Substitutions in a minibinder against quinol monooxygenase

This site on quinol monooxygenase from Hyphomicrobiales poses a mixed chemical problem. Its strands display aliphatic and aromatic side chains among polar ones, and the surrounding loops present charges and exposed backbone. A binder has to cover the greasy surface while compensating any polar groups that it takes away from water.

The target sequence is: MREAPDIPCIRLAEIEIDPVHRDAYMAALSQEIETALRVEPGVLTLHAVPDRNDPARIVIFEMYANAEAYQAHLVTPHFQTYKAATAHMVRSLKLTELSPSR

The starting minibinder, 89 residues long, is: SEKMKLRISYDEDAVIVELIMPDYGKVLRVKASAKGKDEIRLESEFYPLPGVEPTKELSEEQEEYYAFFAELFALKLFRQYLEELLKKR

Structure prediction before any mutation:
Amino acid sequence: MREAPDIPCIRLAEIEIDPVHRDAYMAALSQEIETALRVEPGVLTLHAVPDRNDPARIVIFEMYANAEAYQAHLVTPHFQTYKAATAHMVRSLKLTELSPSR
Amino acid sequence: SEKMKLRISYDEDAVIVELIMPDYGKVLRVKASAKGKDEIRLESEFYPLPGVEPTKELSEEQEEYYAFFAELFALKLFRQYLEELLKKR
Repeated sequence: MREAPDIPCIRLAEIEIDPVHRDAYMAALSQEIETALRVEPGVLTLHAVPDRNDPARIVIFEMYANAEAYQAHLVTPHFQTYKAATAHMVRSLKLTELSPSR
Repeated sequence: SEKMKLRISYDEDAVIVELIMPDYGKVLRVKASAKGKDEIRLESEFYPLPGVEPTKELSEEQEEYYAFFAELFALKLFRQYLEELLKKR
């Protein structure tokens, strides 16, 4: 049986932020999410939820149309700008993806 | 592909996550709640999105894939919510 060529690429990101940067980080993240959803047809949903007990911990549900859409997202100027602007604010990032989808 | 939306709501003892899938004409609804003192109940179900004609069909493999991630998301949100409830009470 041939593969399903448009199998979506789903990621769950868990991010810990330095608390002194929380507000700046959330602003940057919100702007990046809005931009990605608006300009990238391949970004199907991005939904960030701060931890109700610790707003410096964030869970993001990410869905892209396919692996190519995900790779394209990673190299967009708006995502690169966001990553560069926030790199010093992030204490850790854990990305969960379906394996062995290598 | 048409955008999908996530809706998240909180009941007294549960987190509900809904993934709205217009191309499939469906909603995937996941409810995470307490089962006794030591367990979490996860319930997931696909049902029709009212007024929307599907343009794509979900395969069984795709249903399992979407459900896996939606359930994992709901579980993480519920664990955070449970921690909040225990600290307040």

All structures and binding effects described here come from computation rather than measurement. Each candidate makes one substitution in the running best, initially the starting binder, and is compared with it.

1. Problem: What's A70→V likely to do to binding? Solution: Likely enhance it, the prediction says. In the binder's helix, A70 only grazes target F61, whereas valine packs against the ring. Its extra methyl groups probably fill a little empty space beside this hydrophobic strand residue. A70→V is carried forward.

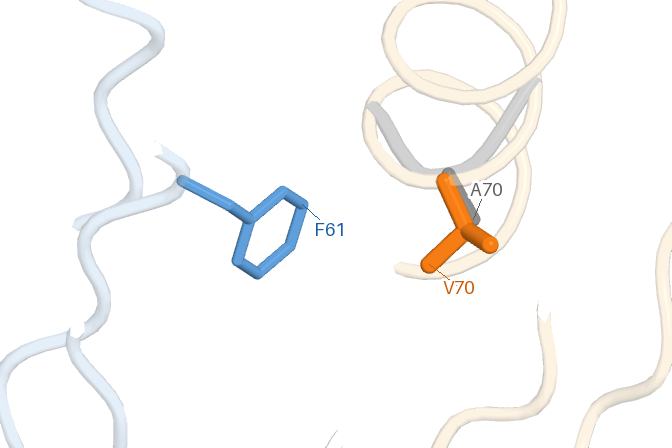
A70→V beside target F61, with the old side chain in gray, the new one in orange and the target in blue. These views use one predicted model apiece and draw its polar contacts as dashes; the text counts only contacts that most of the models share.

2. Problem: Could you tell me whether K3→V tends to improve or spoil binding? Solution: It is predicted to spoil it badly. From a binder loop, K3 hydrogen-bonds to the backbone of target L37, E40 and V43 and rests against L44. Valine has no side-chain donor and hardly reaches L44. The backbone hydrogen bond between binder M4 and target L44 also disappears, suggesting that lysine anchors this stretch of loop. K3 stays.

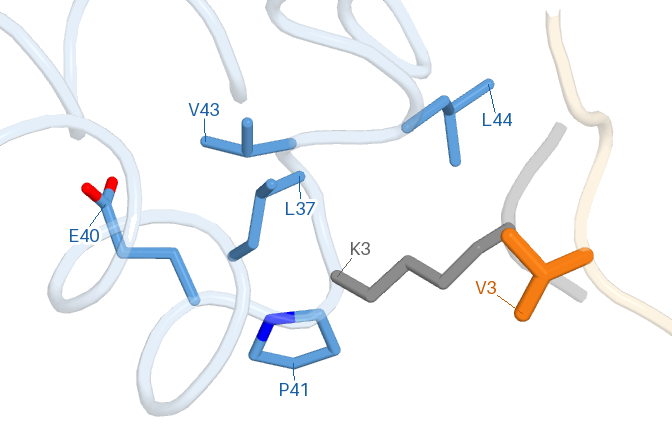
K3→V with target L37, E40, V43 and L44.

3. Problem: What does F69→I do to binding? Solution: It greatly weakens predicted binding. F69, in the binder's helix, lies against target I10, F61, E97 and L98, and isoleucine keeps all but E97. Nearby, binder Y65 loses its hydrogen bond to the backbone of target I10, while binder Y66 and L19 separate from target I10 and M63, respectively. Isoleucine branches close to the backbone and may sit awkwardly here, though the contacts do not establish the cause. The candidate is set aside.

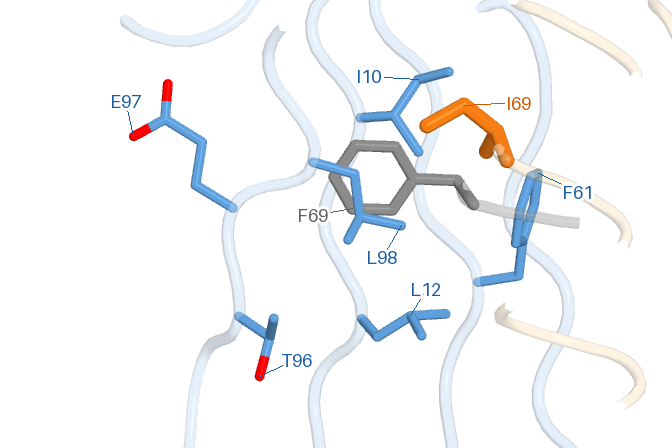
F69→I with target I10, F61, E97 and L98.

4. Problem: What's E83→R likely to do to binding? Solution: Likely nothing, as modelled. The binder's helical E83 touches target N53. Arginine instead forms a salt bridge with target D51, but also approaches the positive target R57, so attraction and repulsion may cancel. The running best keeps E83.

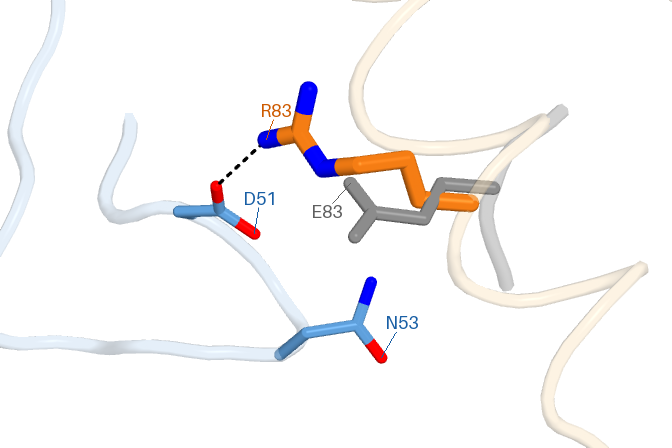
E83→R near target D51 and N53.

5. Problem: Does L19→F tend to improve or spoil binding? Solution: It tends to spoil it in the prediction. Either side chain reaches from the binder's second strand to target M63, and elsewhere binder E83 loses contact with target N53. A rigid ring may fit less comfortably than leucine, but the contacts offer no clear explanation. L19 is retained.

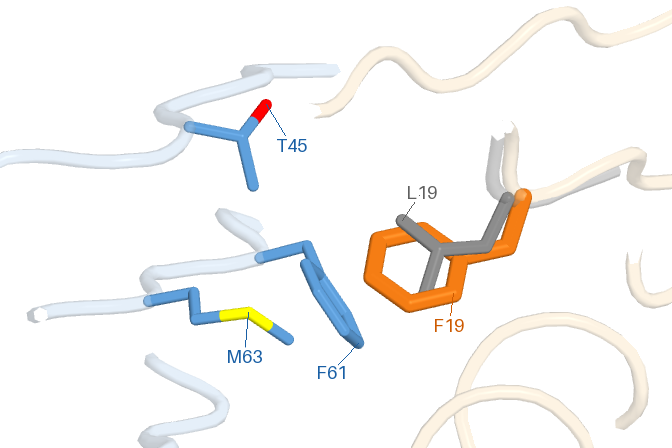
L19→F with target T45, F61 and M63.

6. Problem: What does K76→F do to binding? Solution: It weakens computed binding. The binder's helical K76 lies along target L12 and E14 and forms a salt bridge with that glutamate. Phenylalanine touches target E14 and V59 but cannot pair with a charge. Covering a carboxylate while removing its partner is the probable cost, and K76 stays.

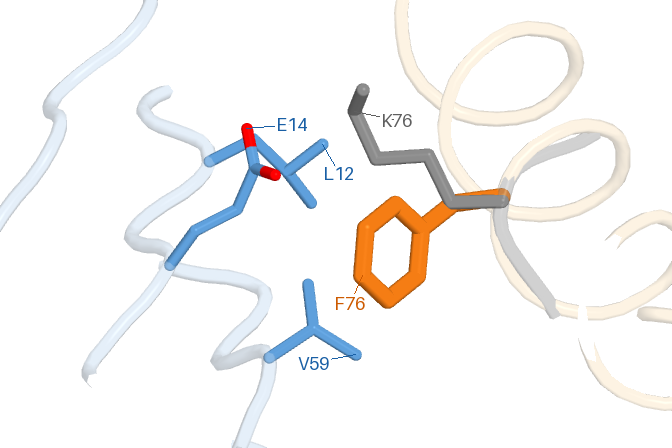
K76→F with target L12, E14 and V59.

7. Problem: What's Y65→W likely to do to binding? Solution: It is expected to diminish it. In the binder's helix, Y65 packs against target I7, P8 and I10 and hydrogen-bonds to the backbone of P8, I10 and L98. Tryptophan contacts target I7, S99 and P100 and makes none of those bonds. Binder L72 gains contact with target L98, but binder K3, L19 and Y66 each give up an interaction. The larger ring seems to unsettle the surrounding fit, and Y65 is kept.

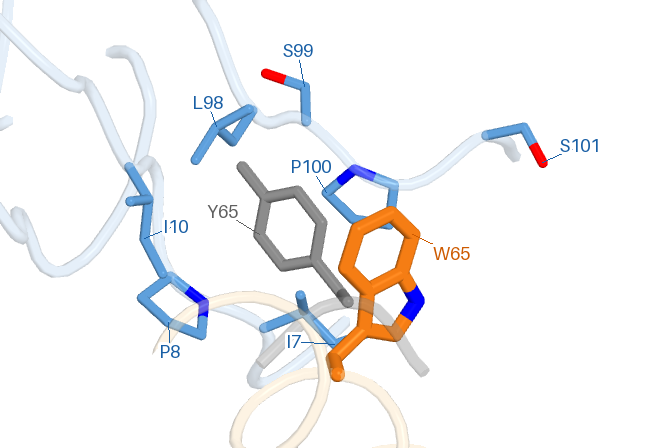
Y65→W with target I7, P8, I10, L98, S99 and P100.

8. Problem: Could you tell me whether F69→G tends to improve or spoil binding? Solution: It is predicted to improve it. Glycine only brushes target I10, F61 and L98, which the ring had covered. Binder K3 gains packing with target L37, and binder Y65 with target S99, although binder L19, Y66 and V70 lose some of theirs. These contacts do not readily explain the gain, and glycine usually destabilizes a helix. Perhaps removing the side chain lets the helix settle in a way that neither phenylalanine nor isoleucine allows. The running best now carries A70→V + F69→G.

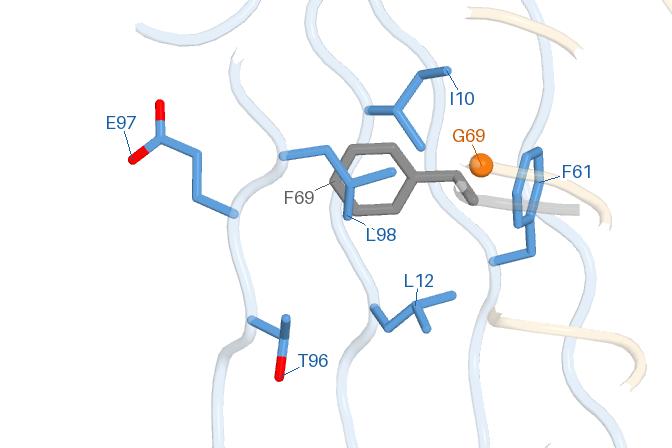
F69→G with target I10, F61, E97 and L98.

9. Problem: What does L72→Q do to binding? Solution: It strengthens modelled binding. In the binder's helix, L72 touches target L12 and L98, while glutamine keeps only L98. Binder M4, L19 and F68 gain packing with target L44, M63 and S99, respectively. Meanwhile, binder K3 leaves target L44, and binder Y65 loses its hydrogen bonds to the backbone of target P8 and I10. Glutamine adds no hydrogen bond to the target, so the benefit may come from this wider adjustment. L72→Q joins the running best.

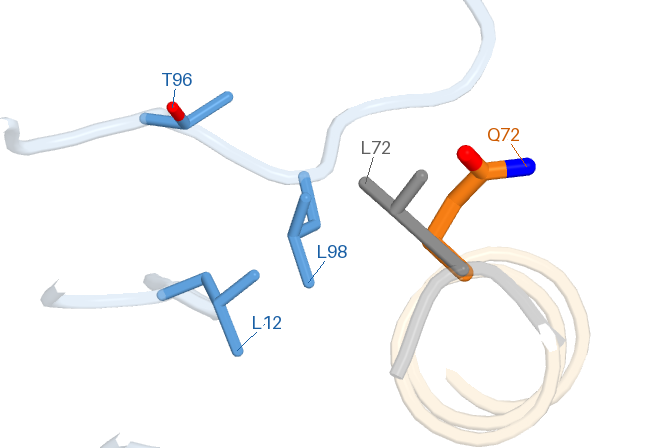
L72→Q with target L12, T96 and L98.

10. Problem: What's Q62→D likely to do to binding? Solution: Likely nothing, by the computed result. The binder's helical Q62 hydrogen-bonds to the backbone of target D6. Aspartate instead forms a salt bridge with target R2, as does binder E61, which leaves target I7. Binder K3 also loses its bond to target L37. The gains and losses appear to balance, and Q62 remains.

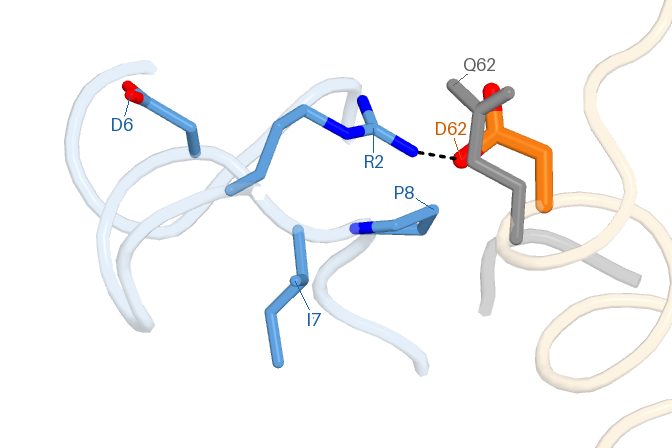
Q62→D with target R2, D6, I7 and P8.

11. Problem: Does K76→R tend to improve or spoil binding? Solution: It seems to do neither in the prediction. Arginine preserves the salt bridge with target E14 and the packing against target L12 and V59. Taken with the phenylalanine result, this suggests that a positive charge on a long side chain is what matters here. Lysine stays.

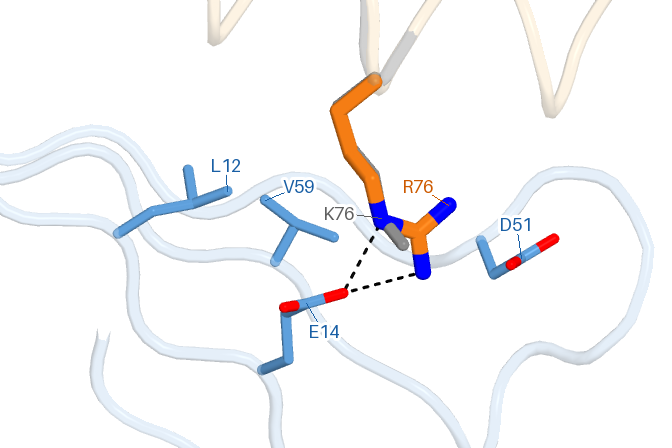
K76→R with target L12, E14, D51 and V59.

12. Problem: What does V70→L do to binding? Solution: Nothing notable; predicted binding holds steady. In the running best, binder V70 now only skims target F61, and the longer leucine restores the packing. Growing from alanine to valine helps when binder F69 is present, but further bulk apparently adds little in these altered surroundings. V70 is kept.

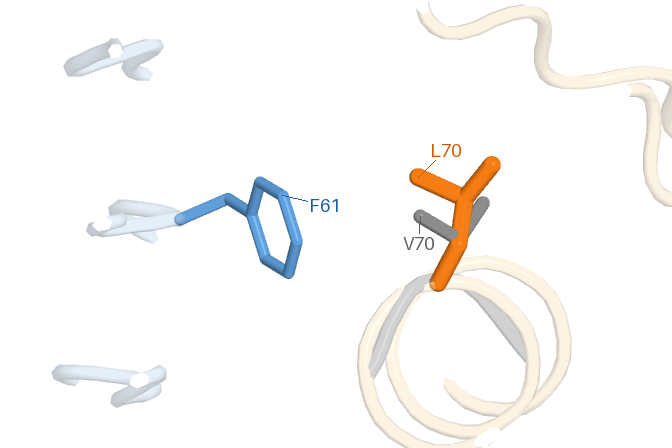
V70→L beside target F61.

13. Problem: What's L6→N likely to do to binding? Solution: No real change is expected. On the binder's first strand, asparagine lies against target H47 and F61, as leucine does. Binder I8 and V70 gain contact with those same residues, respectively, while binder F73 leaves target L12. Similar size and small adjustments nearby may accommodate the polar amide. L6 remains.

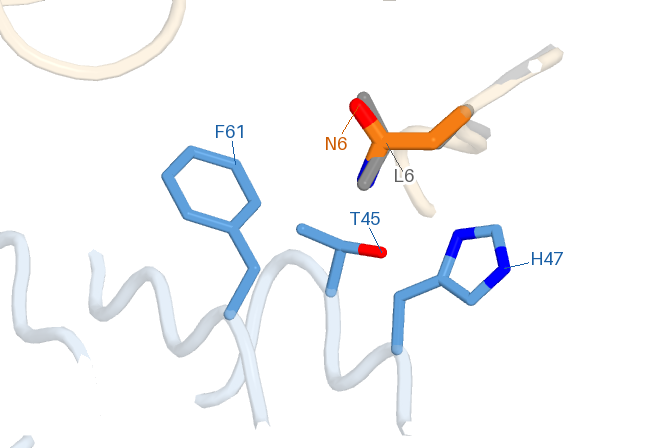
L6→N with target T45, H47 and F61.

14. Problem: Could you tell me whether K5→R tends to improve or spoil binding? Solution: As modelled, it seems to do neither. At this position on the binder's first strand, both side chains scarcely reach target T45. Exchanging one positive residue for another probably matters little with so slight a contact. K5 stays.

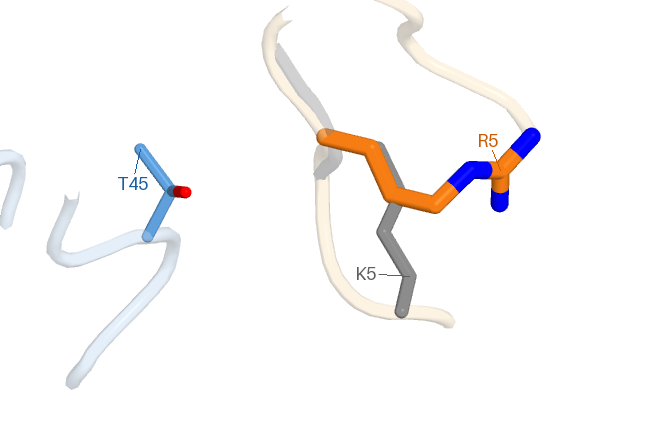
K5→R beside target T45.

15. Problem: What does F73→Y do to binding? Solution: Nothing notable; computed binding is about the same. The binder's helical F73 sits among target L12, V49, V59 and F61. Tyrosine keeps L12 and F61 and adds a hydrogen bond to target H47, but loses the valines, and binder L77 also parts from target V49. The polar gain plausibly offsets the lost packing. F73 is retained.

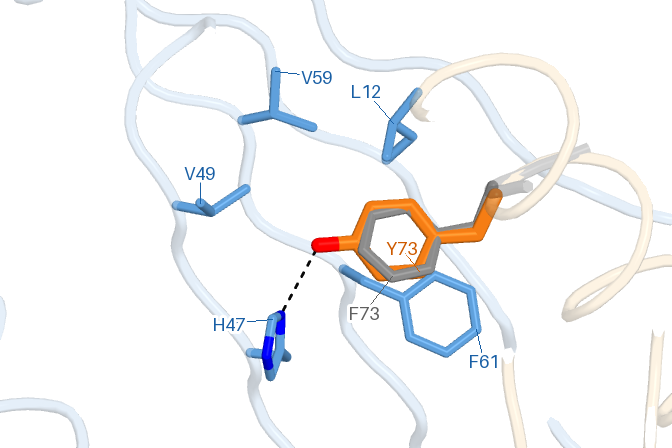
F73→Y with target L12, H47, V49, V59 and F61.

16. Problem: What's E84→A likely to do to binding? Solution: Likely nothing, according to the prediction. The binder's helical E84 rests against target R52 and forms a salt bridge with it. Alanine loses the charge pairing but still touches R52, and its backbone hydrogen-bonds to target N53. The bridge may be worth little in competition with water, or the new bond may compensate. E84 stays.

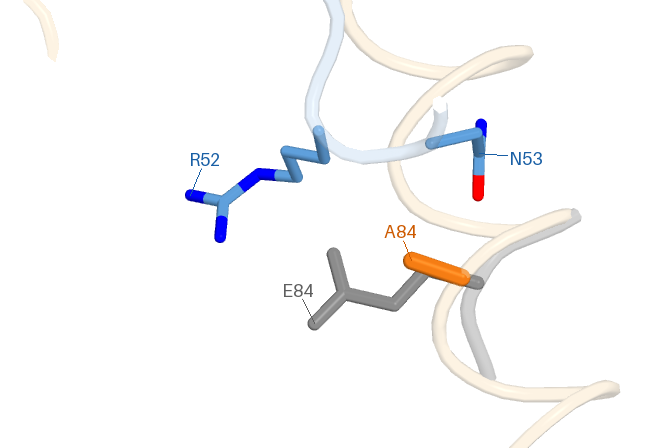
E84→A with target R52 and N53.

17. Problem: Does E83→Q tend to improve or spoil binding? Solution: It is predicted to do neither. In the running best, binder E83 both touches and hydrogen-bonds to target N53, and glutamine keeps only the packing. Since arginine is also tolerated, charge seems unimportant at this position. The substitution is not carried forward.

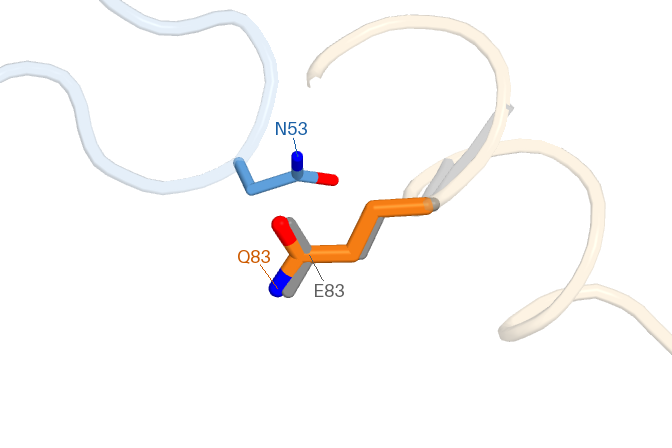
E83→Q beside target N53.

The best design overall carries A70→V + F69→G + L72→Q. It is predicted to bind far better than the start, and its interface is modelled with confidence.

Its sequence is: SEKMKLRISYDEDAVIVELIMPDYGKVLRVKASAKGKDEIRLESEFYPLPGVEPTKELSEEQEEYYAFGVEQFALKLFRQYLEELLKKR

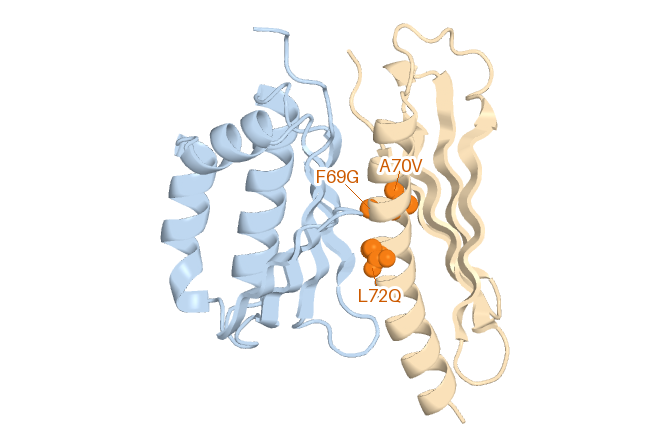
The final complex, with the target in pale blue, the binder in pale orange and the substitutions A70→V + F69→G + L72→Q as orange spheres.

For this target, the predictions favor a binder that combines hydrophobic cover with well-placed polar anchors. Binder K3 supplies a long hydrogen-bond donor for the backbone of target L37, E40 and V43, while binder M4 pairs its backbone with that of target L44. Binder position 76 calls for lysine or arginine opposite target E14. The cover comes from phenylalanine or tyrosine at binder position 73 over target L12 and F61, leucine at 19 against target M63, and tyrosine at 65 among the target's loop residues I7, P8, S99 and P100.

In the middle of the binder's helix, the predictions favor glycine at 69, valine or leucine at 70 and glutamine at 72, so more direct contact is not always better. Binder positions 5, 6, 62, 83 and 84 tolerate the substitutions tried, and new salt bridges from 62 or 83 bring no predicted gain. The changes to avoid are hydrophobic replacements for the lysines at 3 and 76, isoleucine at 69, and the bulkier phenylalanine at 19 or tryptophan at 65.